# Tuning a minibinder against a STAS domain protein

The target is a STAS domain-containing protein from Planctomycetaceae.

Target sequence: MSTLQCTEPQTSLRVIELLSLPSEEIDAQFRQMEEVEIIDFGHVESVTSWFIASLAKSLLERTSSSPELQIVSTTDQVQRTLTACGLSEFIN

Starting binder: SEMREIWKELKKIARGEKKGVSKETIREVIKKFKKFNKKYGSGDPEMVEQVASGLEAFLIEKLEKKQ

Every structure and every effect of a swap described here comes from computational prediction, not measurement.

## Mutant 1: W7M

Binder W7, on helix 1, touches target A56, L60, G86 and L87 and hydrogen-bonds to G86's backbone. Does W7M give the target a stronger partner?

Result: Yes, a stronger one is predicted, and it becomes the working design. Methionine touches only G86, but binder K11 and K62 gain salt bridges to target E89 and E61, while binder R4 loses its own. The smaller side chain may let the helices settle differently.

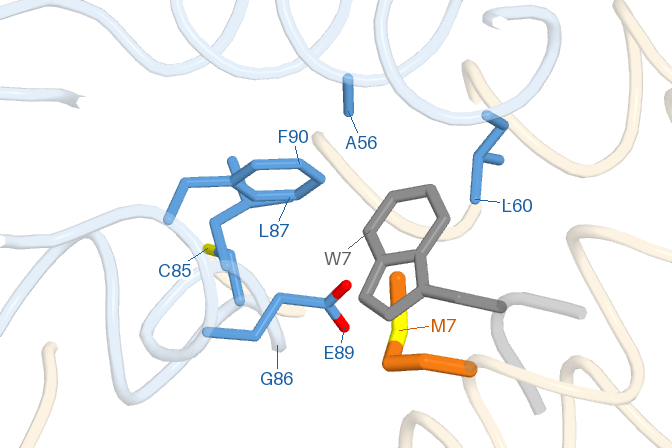
W7M near target A56, L60, G86 and L87, with the old side chain gray, the new orange and target residues blue. Here and below, any dashes link polar atoms that lie close in one sampled model; the discussion ignores those that don't recur across predictions.

## Mutant 2: G41F

The binder's loop residue G41 makes no lasting contact. What does G41F do to binding?

Result: It impairs predicted binding and is dropped. Phenylalanine reaches target T83 and A84, so contacts alone don't explain the decline.

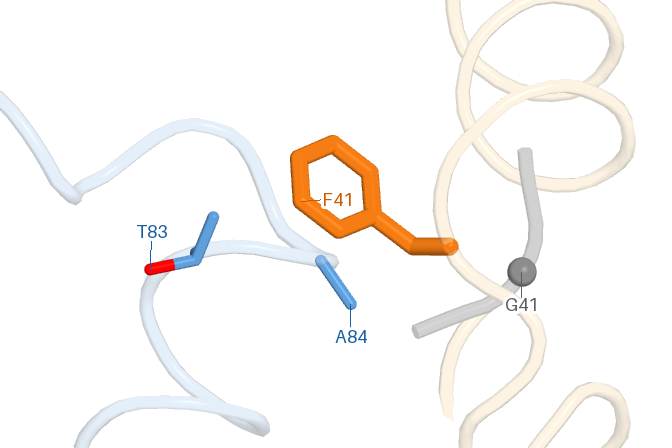
G41F beside target T83 and A84.

## Mutant 3: M7R, L10A, N37S

Binder M7 and L10 touch target G86 and L60, while helix 2's N37 hydrogen-bonds to target A84's backbone. What should we expect from M7R, L10A and N37S?

Result: Greatly diminished binding is expected. Arginine pairs with target E89, but serine loses the packing against A84 and alanine offers L60 less surface. Thinner packing may outweigh the new bridge.

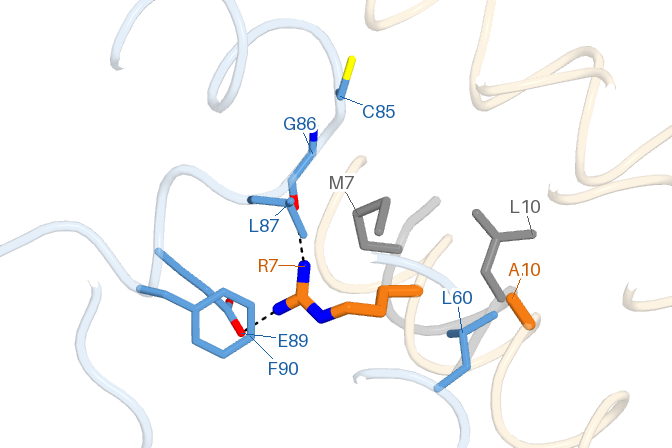
M7R and L10A near target L60, G86 and E89.

## Mutant 4: K11Q, F33M, N37W

Binder K11 meets target L60 and E89, while F33 and N37 rest on target C85 and A84. Do K11Q, F33M and N37W make a stronger partner?

Result: No, a much weaker one is predicted. The E89 salt bridge disappears, M33 loses contact, and the binder shifts, with W37 against target A56 and C85. Lost charge and added bulk could both contribute.

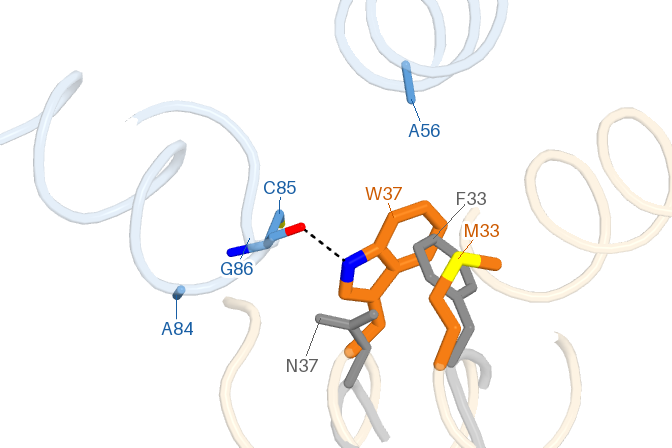
N37W and F33M near target A56, A84 and C85, with the old binder overlaid on the new pose.

## Mutant 5: A14L, M47R, Q50E

Binder A14 touches target L60, while helix 3's M47 and Q50 together cover target T48, S49 and T81. How do A14L, M47R and Q50E affect binding?

Result: They severely impair predicted binding, and no reliable complex emerges. Burying new charges may be costly, though no single swap can be blamed.

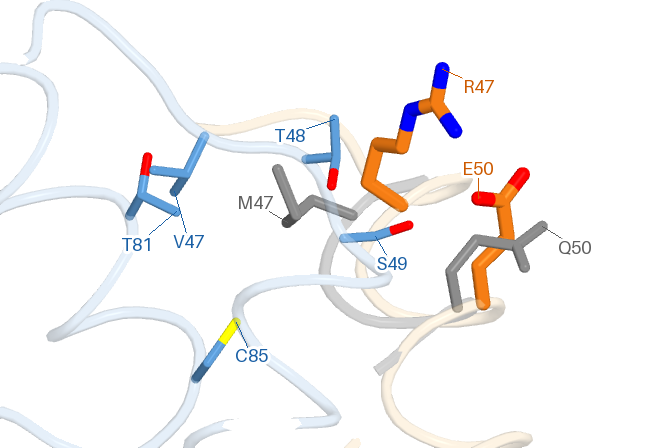
M47R and Q50E, overlaid on the earlier pose, near target T48, S49 and T81.

## Mutant 6: F58D

Binder F58, on helix 3, lies against target K57 and E61. What is the expected effect of F58D?

Result: Binding is expected to fall sharply. The binder cannot be placed with confidence. The ring probably covers the carbon stretches of both target side chains, whereas aspartate is short and could repel E61.

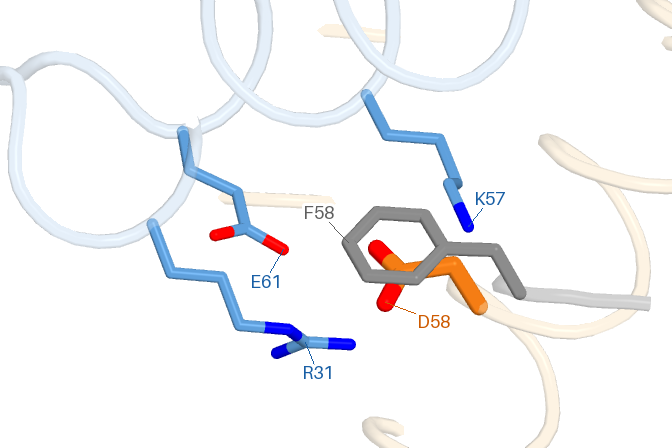
F58D near target R31, K57 and E61.

## Mutant 7: R15M, S42L, F58Q

Binder R15 and F58 share target E61, F58 also meets target K57, and loop residue S42 grazes target A84. Do R15M, S42L and F58Q make a stronger partner?

Result: No, a far weaker one is predicted, with no dependable placement. Losing the ring again is a plausible cause, but the other swaps may contribute.

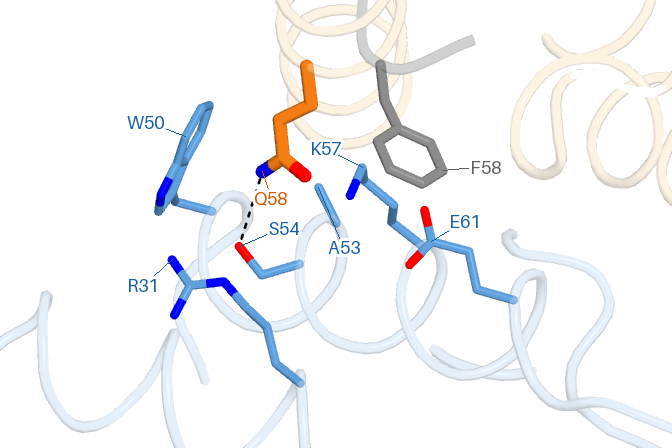
F58Q near target W50, K57 and E61.

## Mutant 8: L55M

Binder L55, on helix 3, nestles against target A56, K57 and L60. What does L55M do to binding?

Result: It badly impairs predicted binding. Methionine loses K57, and binder L10 parts from target L60. Leucine's branched shape seems to matter beyond its hydrophobicity.

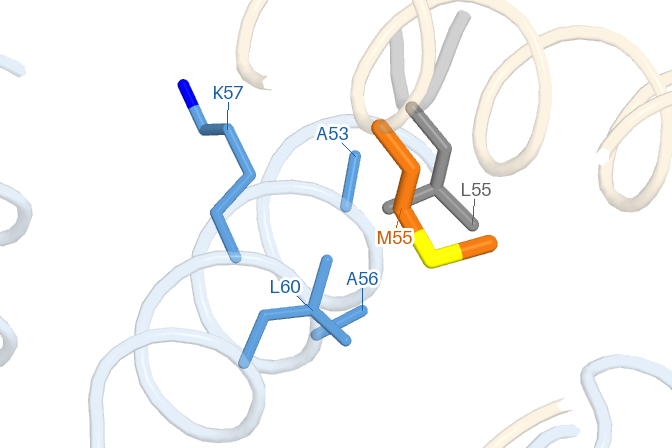
L55M among target A53, A56, K57 and L60.

## Mutant 9: K11R

Binder K11 leans on target L60 and forms a salt bridge with target E89. What should we expect from K11R?

Result: Essentially no effect on binding is expected, so the working design is still mutant 1. Arginine keeps both contacts, as suits another long, positive side chain.

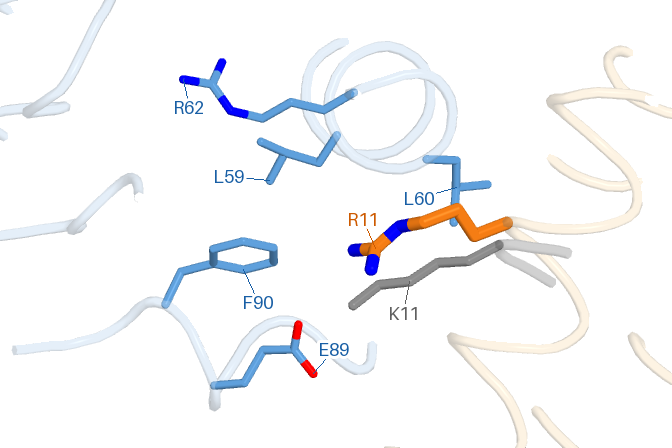
K11R near target L60, R62 and E89.

## Mutant 10: K11R, G41F, D44Y

Binder K11 contacts target L60 and E89, while loop residues G41 and D44 have no stable partners. Do K11R, G41F and D44Y make a stronger binder?

Result: Yes, a stronger one is predicted, and all three swaps are carried forward. R11 keeps its contacts, F41 covers target T83 and A84, and Y44 lies against target R80, T81 and A84, hydrogen-bonding to R80. Binder M47 also reaches target I52. Since neither other swap helps alone, tyrosine probably drives the gain, perhaps in concert with F41.

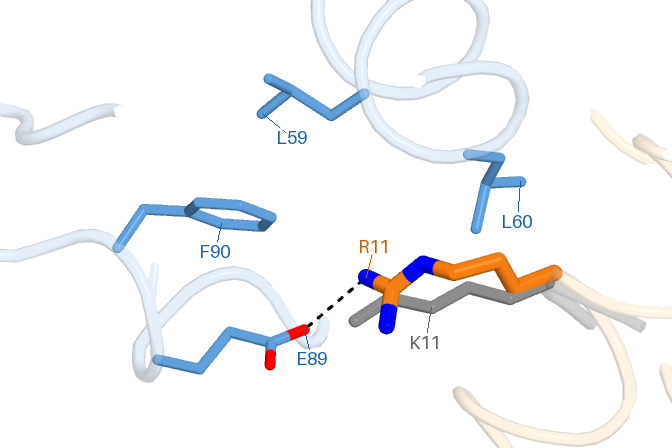
K11R near target L59, L60, E89 and F90.

## Mutant 11: L10I, A14L, V51I

Binder L10 and A14 touch target L60, and helix 3's V51 sits among target S49, I52, A53 and C85. How do L10I, A14L and V51I affect binding?

Result: They greatly impair predicted binding. L14 gains contacts, but I10 only brushes L60, I51 loses S49, I52 and A53, and the bridge to target E89 breaks. This snug surface may tolerate little reshaping.

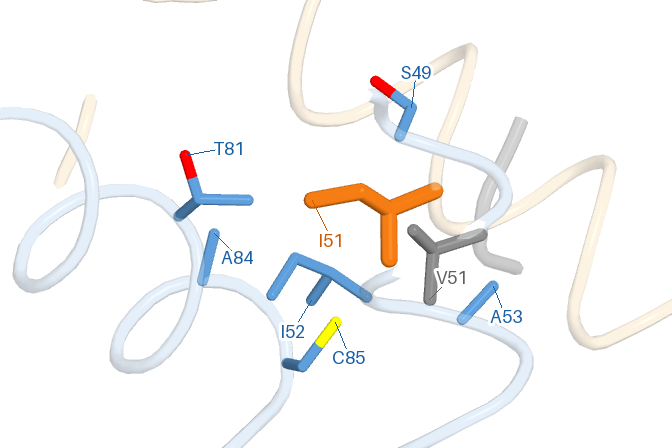
V51I among target S49, I52, T81 and C85.

## Mutant 12: F41W

Binder F41 covers target T83 and A84. What is the expected effect of F41W?

Result: Binding is expected to diminish. Tryptophan keeps both partners, but binder Y44, M47 and V51 each lose a contact, suggesting that the larger ring displaces its neighbors.

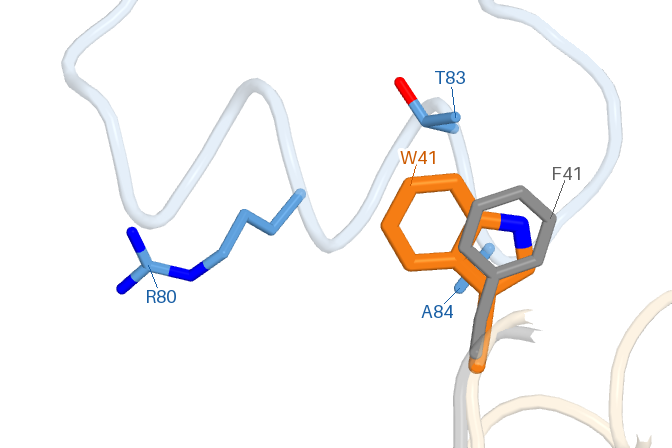
F41W beside target R80, T83 and A84.

## Mutant 13: K23R

Binder K23, on helix 2, has no consistent contact with the target. Does K23R make a stronger partner?

Result: No, a roughly equivalent one is predicted, and lysine stays. Arginine also remains outside the interface, which likely explains the tie.

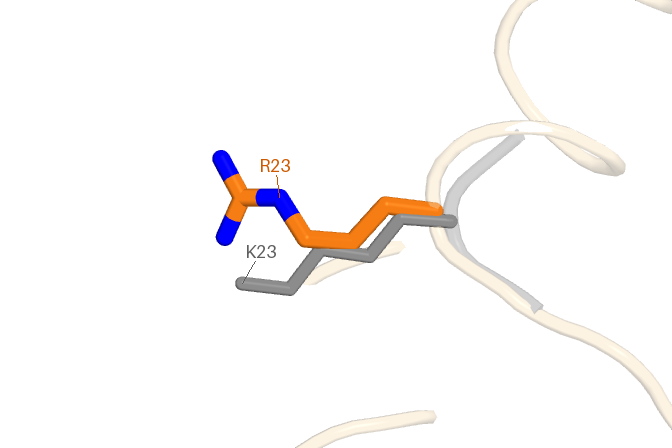
K23R, with no target residue close enough to draw.

## Mutant 14: M7Q

Binder M7 rests on target G86. What does M7Q do to binding?

Result: It sharply impairs predicted binding. Glutamine adds a hydrogen bond to G86's backbone, while binder R15 loses target E61. Tryptophan and arginine make that bond too, both in poorer designs, so a flexible, nonpolar side chain may matter more here.

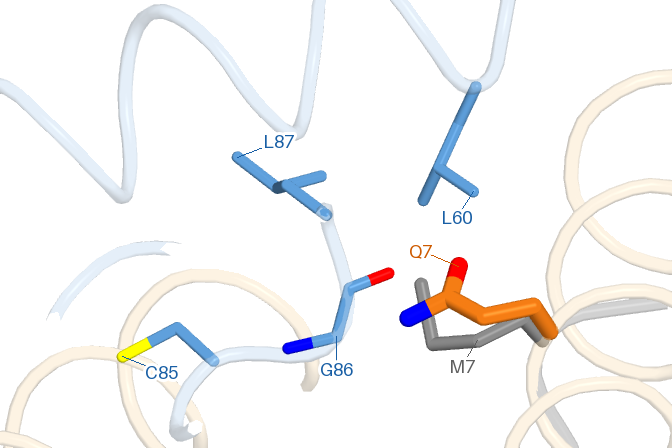
M7Q near target L60, C85, G86 and L87.

## Mutant 15: Y44Q

Binder Y44 spans target R80, T81 and A84. What should we expect from Y44Q?

Result: Diminished binding is expected. Glutamine hydrogen-bonds to T81 but gives up R80 and A84, supporting the idea that tyrosine's broad ring helps anchor the loop.

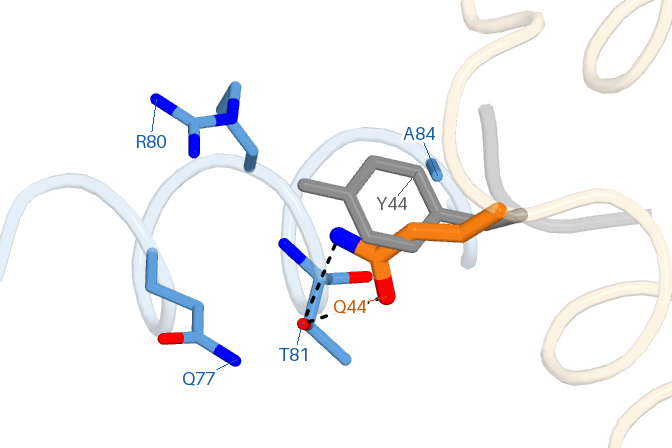
Y44Q near target R80, T81 and A84.

## Mutant 16: G54S

Binder G54, on helix 3, only skims target K57. Does G54S make a stronger partner?

Result: Yes, a stronger one is predicted, and serine joins the working design. Its new hydrogen bond to K57 is the likely reason, and replacing glycine may also steady the helix.

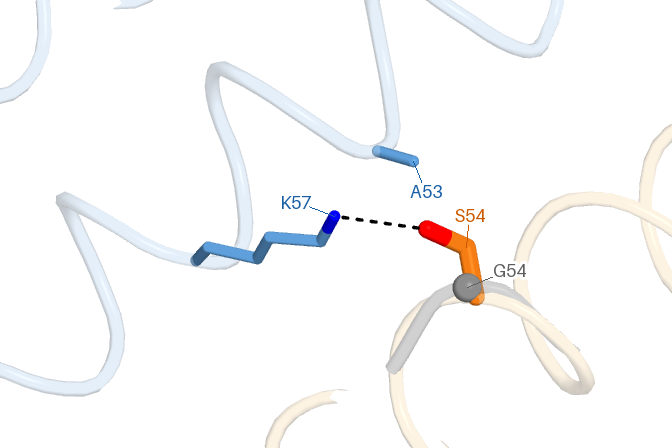
G54S beside target A53 and K57.

## Mutant 17: R15A, Y44Q, M47I

Binder R15 meets target E61 and R62, Y44 spans target R80, T81 and A84, and M47 touches target S49, I52, T81 and C85. How do R15A, Y44Q and M47I affect binding?

Result: They severely impair predicted binding. Alanine loses contact, glutamine merely grazes target Q77, and isoleucine misses I52 and C85. All three are shorter, and their losses probably add up.

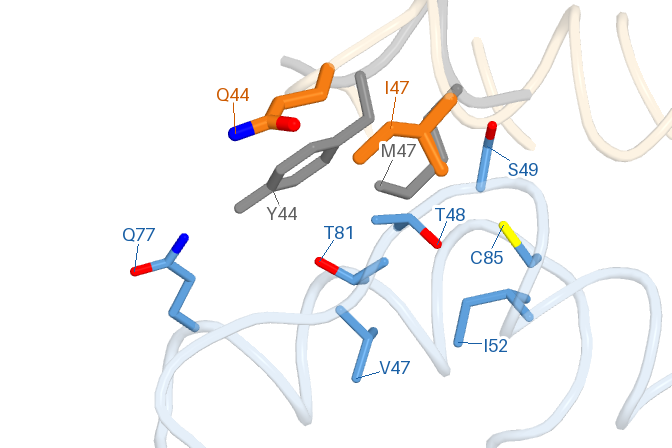
M47I and Y44Q near target S49, I52, Q77 and T81.

## Mutant 18: R15M, F33Y, M47E

Binder R15 hydrogen-bonds to target R62's backbone, F33 touches target C85, and M47 sits among target S49, I52, T81 and C85. What should we expect from R15M, F33Y and M47E?

Result: Much weaker binding is expected. Y33 gains a hydrogen bond to C85's backbone, but M15 loses R62, E47 keeps only T81, and polar links to target E89 and K57 break. A charge in methionine's largely nonpolar niche is one suspect.

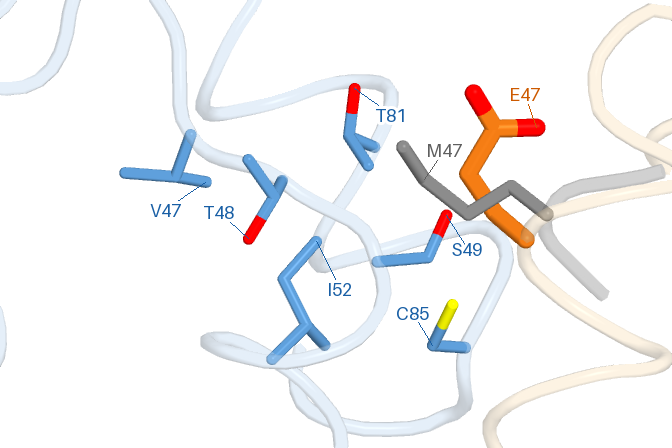
M47E among target S49, I52, T81 and C85.

## Mutant 19: A14Y

Binder A14, on helix 1, touches target L60. Does A14Y make a stronger partner?

Result: No, a weaker one is predicted. Tyrosine reaches target E61, but binder R15 loses its packing there and binder K62 its salt bridge. The ring apparently crowds out better partners.

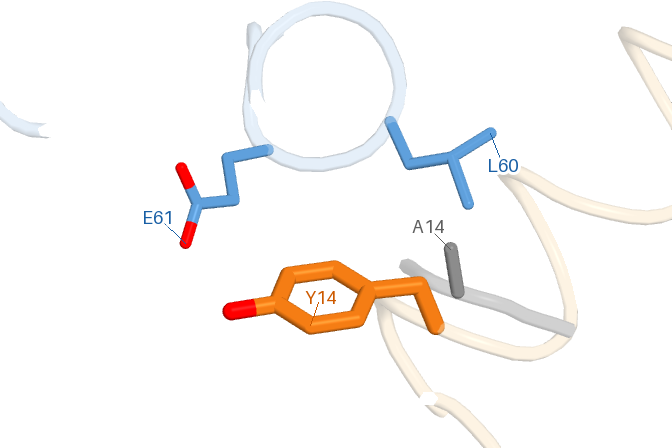
A14Y beside target L60 and E61.

## What this target wants

The best design is mutant 16, which carries W7M, K11R, G41F, D44Y and G54S. It is predicted to bind far better than the starting binder, through a confidently modelled interface.

Final sequence: SEMREIMKELRKIARGEKKGVSKETIREVIKKFKKFNKKYFSGYPEMVEQVASSLEAFLIEKLEKKQ

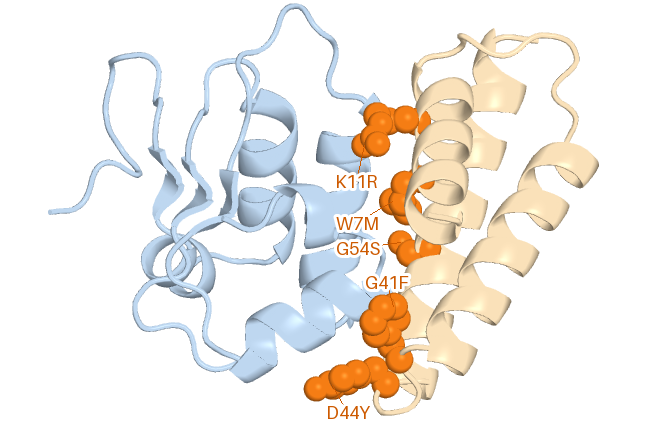
The final complex, with the target pale blue, the binder pale orange and the changed side chains as orange spheres.

The predictions favor a closely fitted nonpolar core: binder M47 and V51 against target I52 and C85, leucine at 55 against target A56, and an aromatic ring at 58 across target K57 and E61. On helix 1, they favor methionine at 7 over target G86, with leucine at 10 and a small residue at 14 beside target L60.

Around that core, they favor tyrosine at 44 reaching target R80, serine at 54 bonding to target K57, and positive side chains at 11 and 62 for target E89 and E61. Phenylalanine at 41 appears in an improved design only alongside Y44 and R11.

They disfavor glutamine at 7, aspartate at 58 and extra bulk at 14 or beyond phenylalanine at 41. Charge at 47 also looks unfavorable, though it is tried only with other swaps. Even a change as mild as L55M can be costly, and a new contact may not repay the ones it disturbs.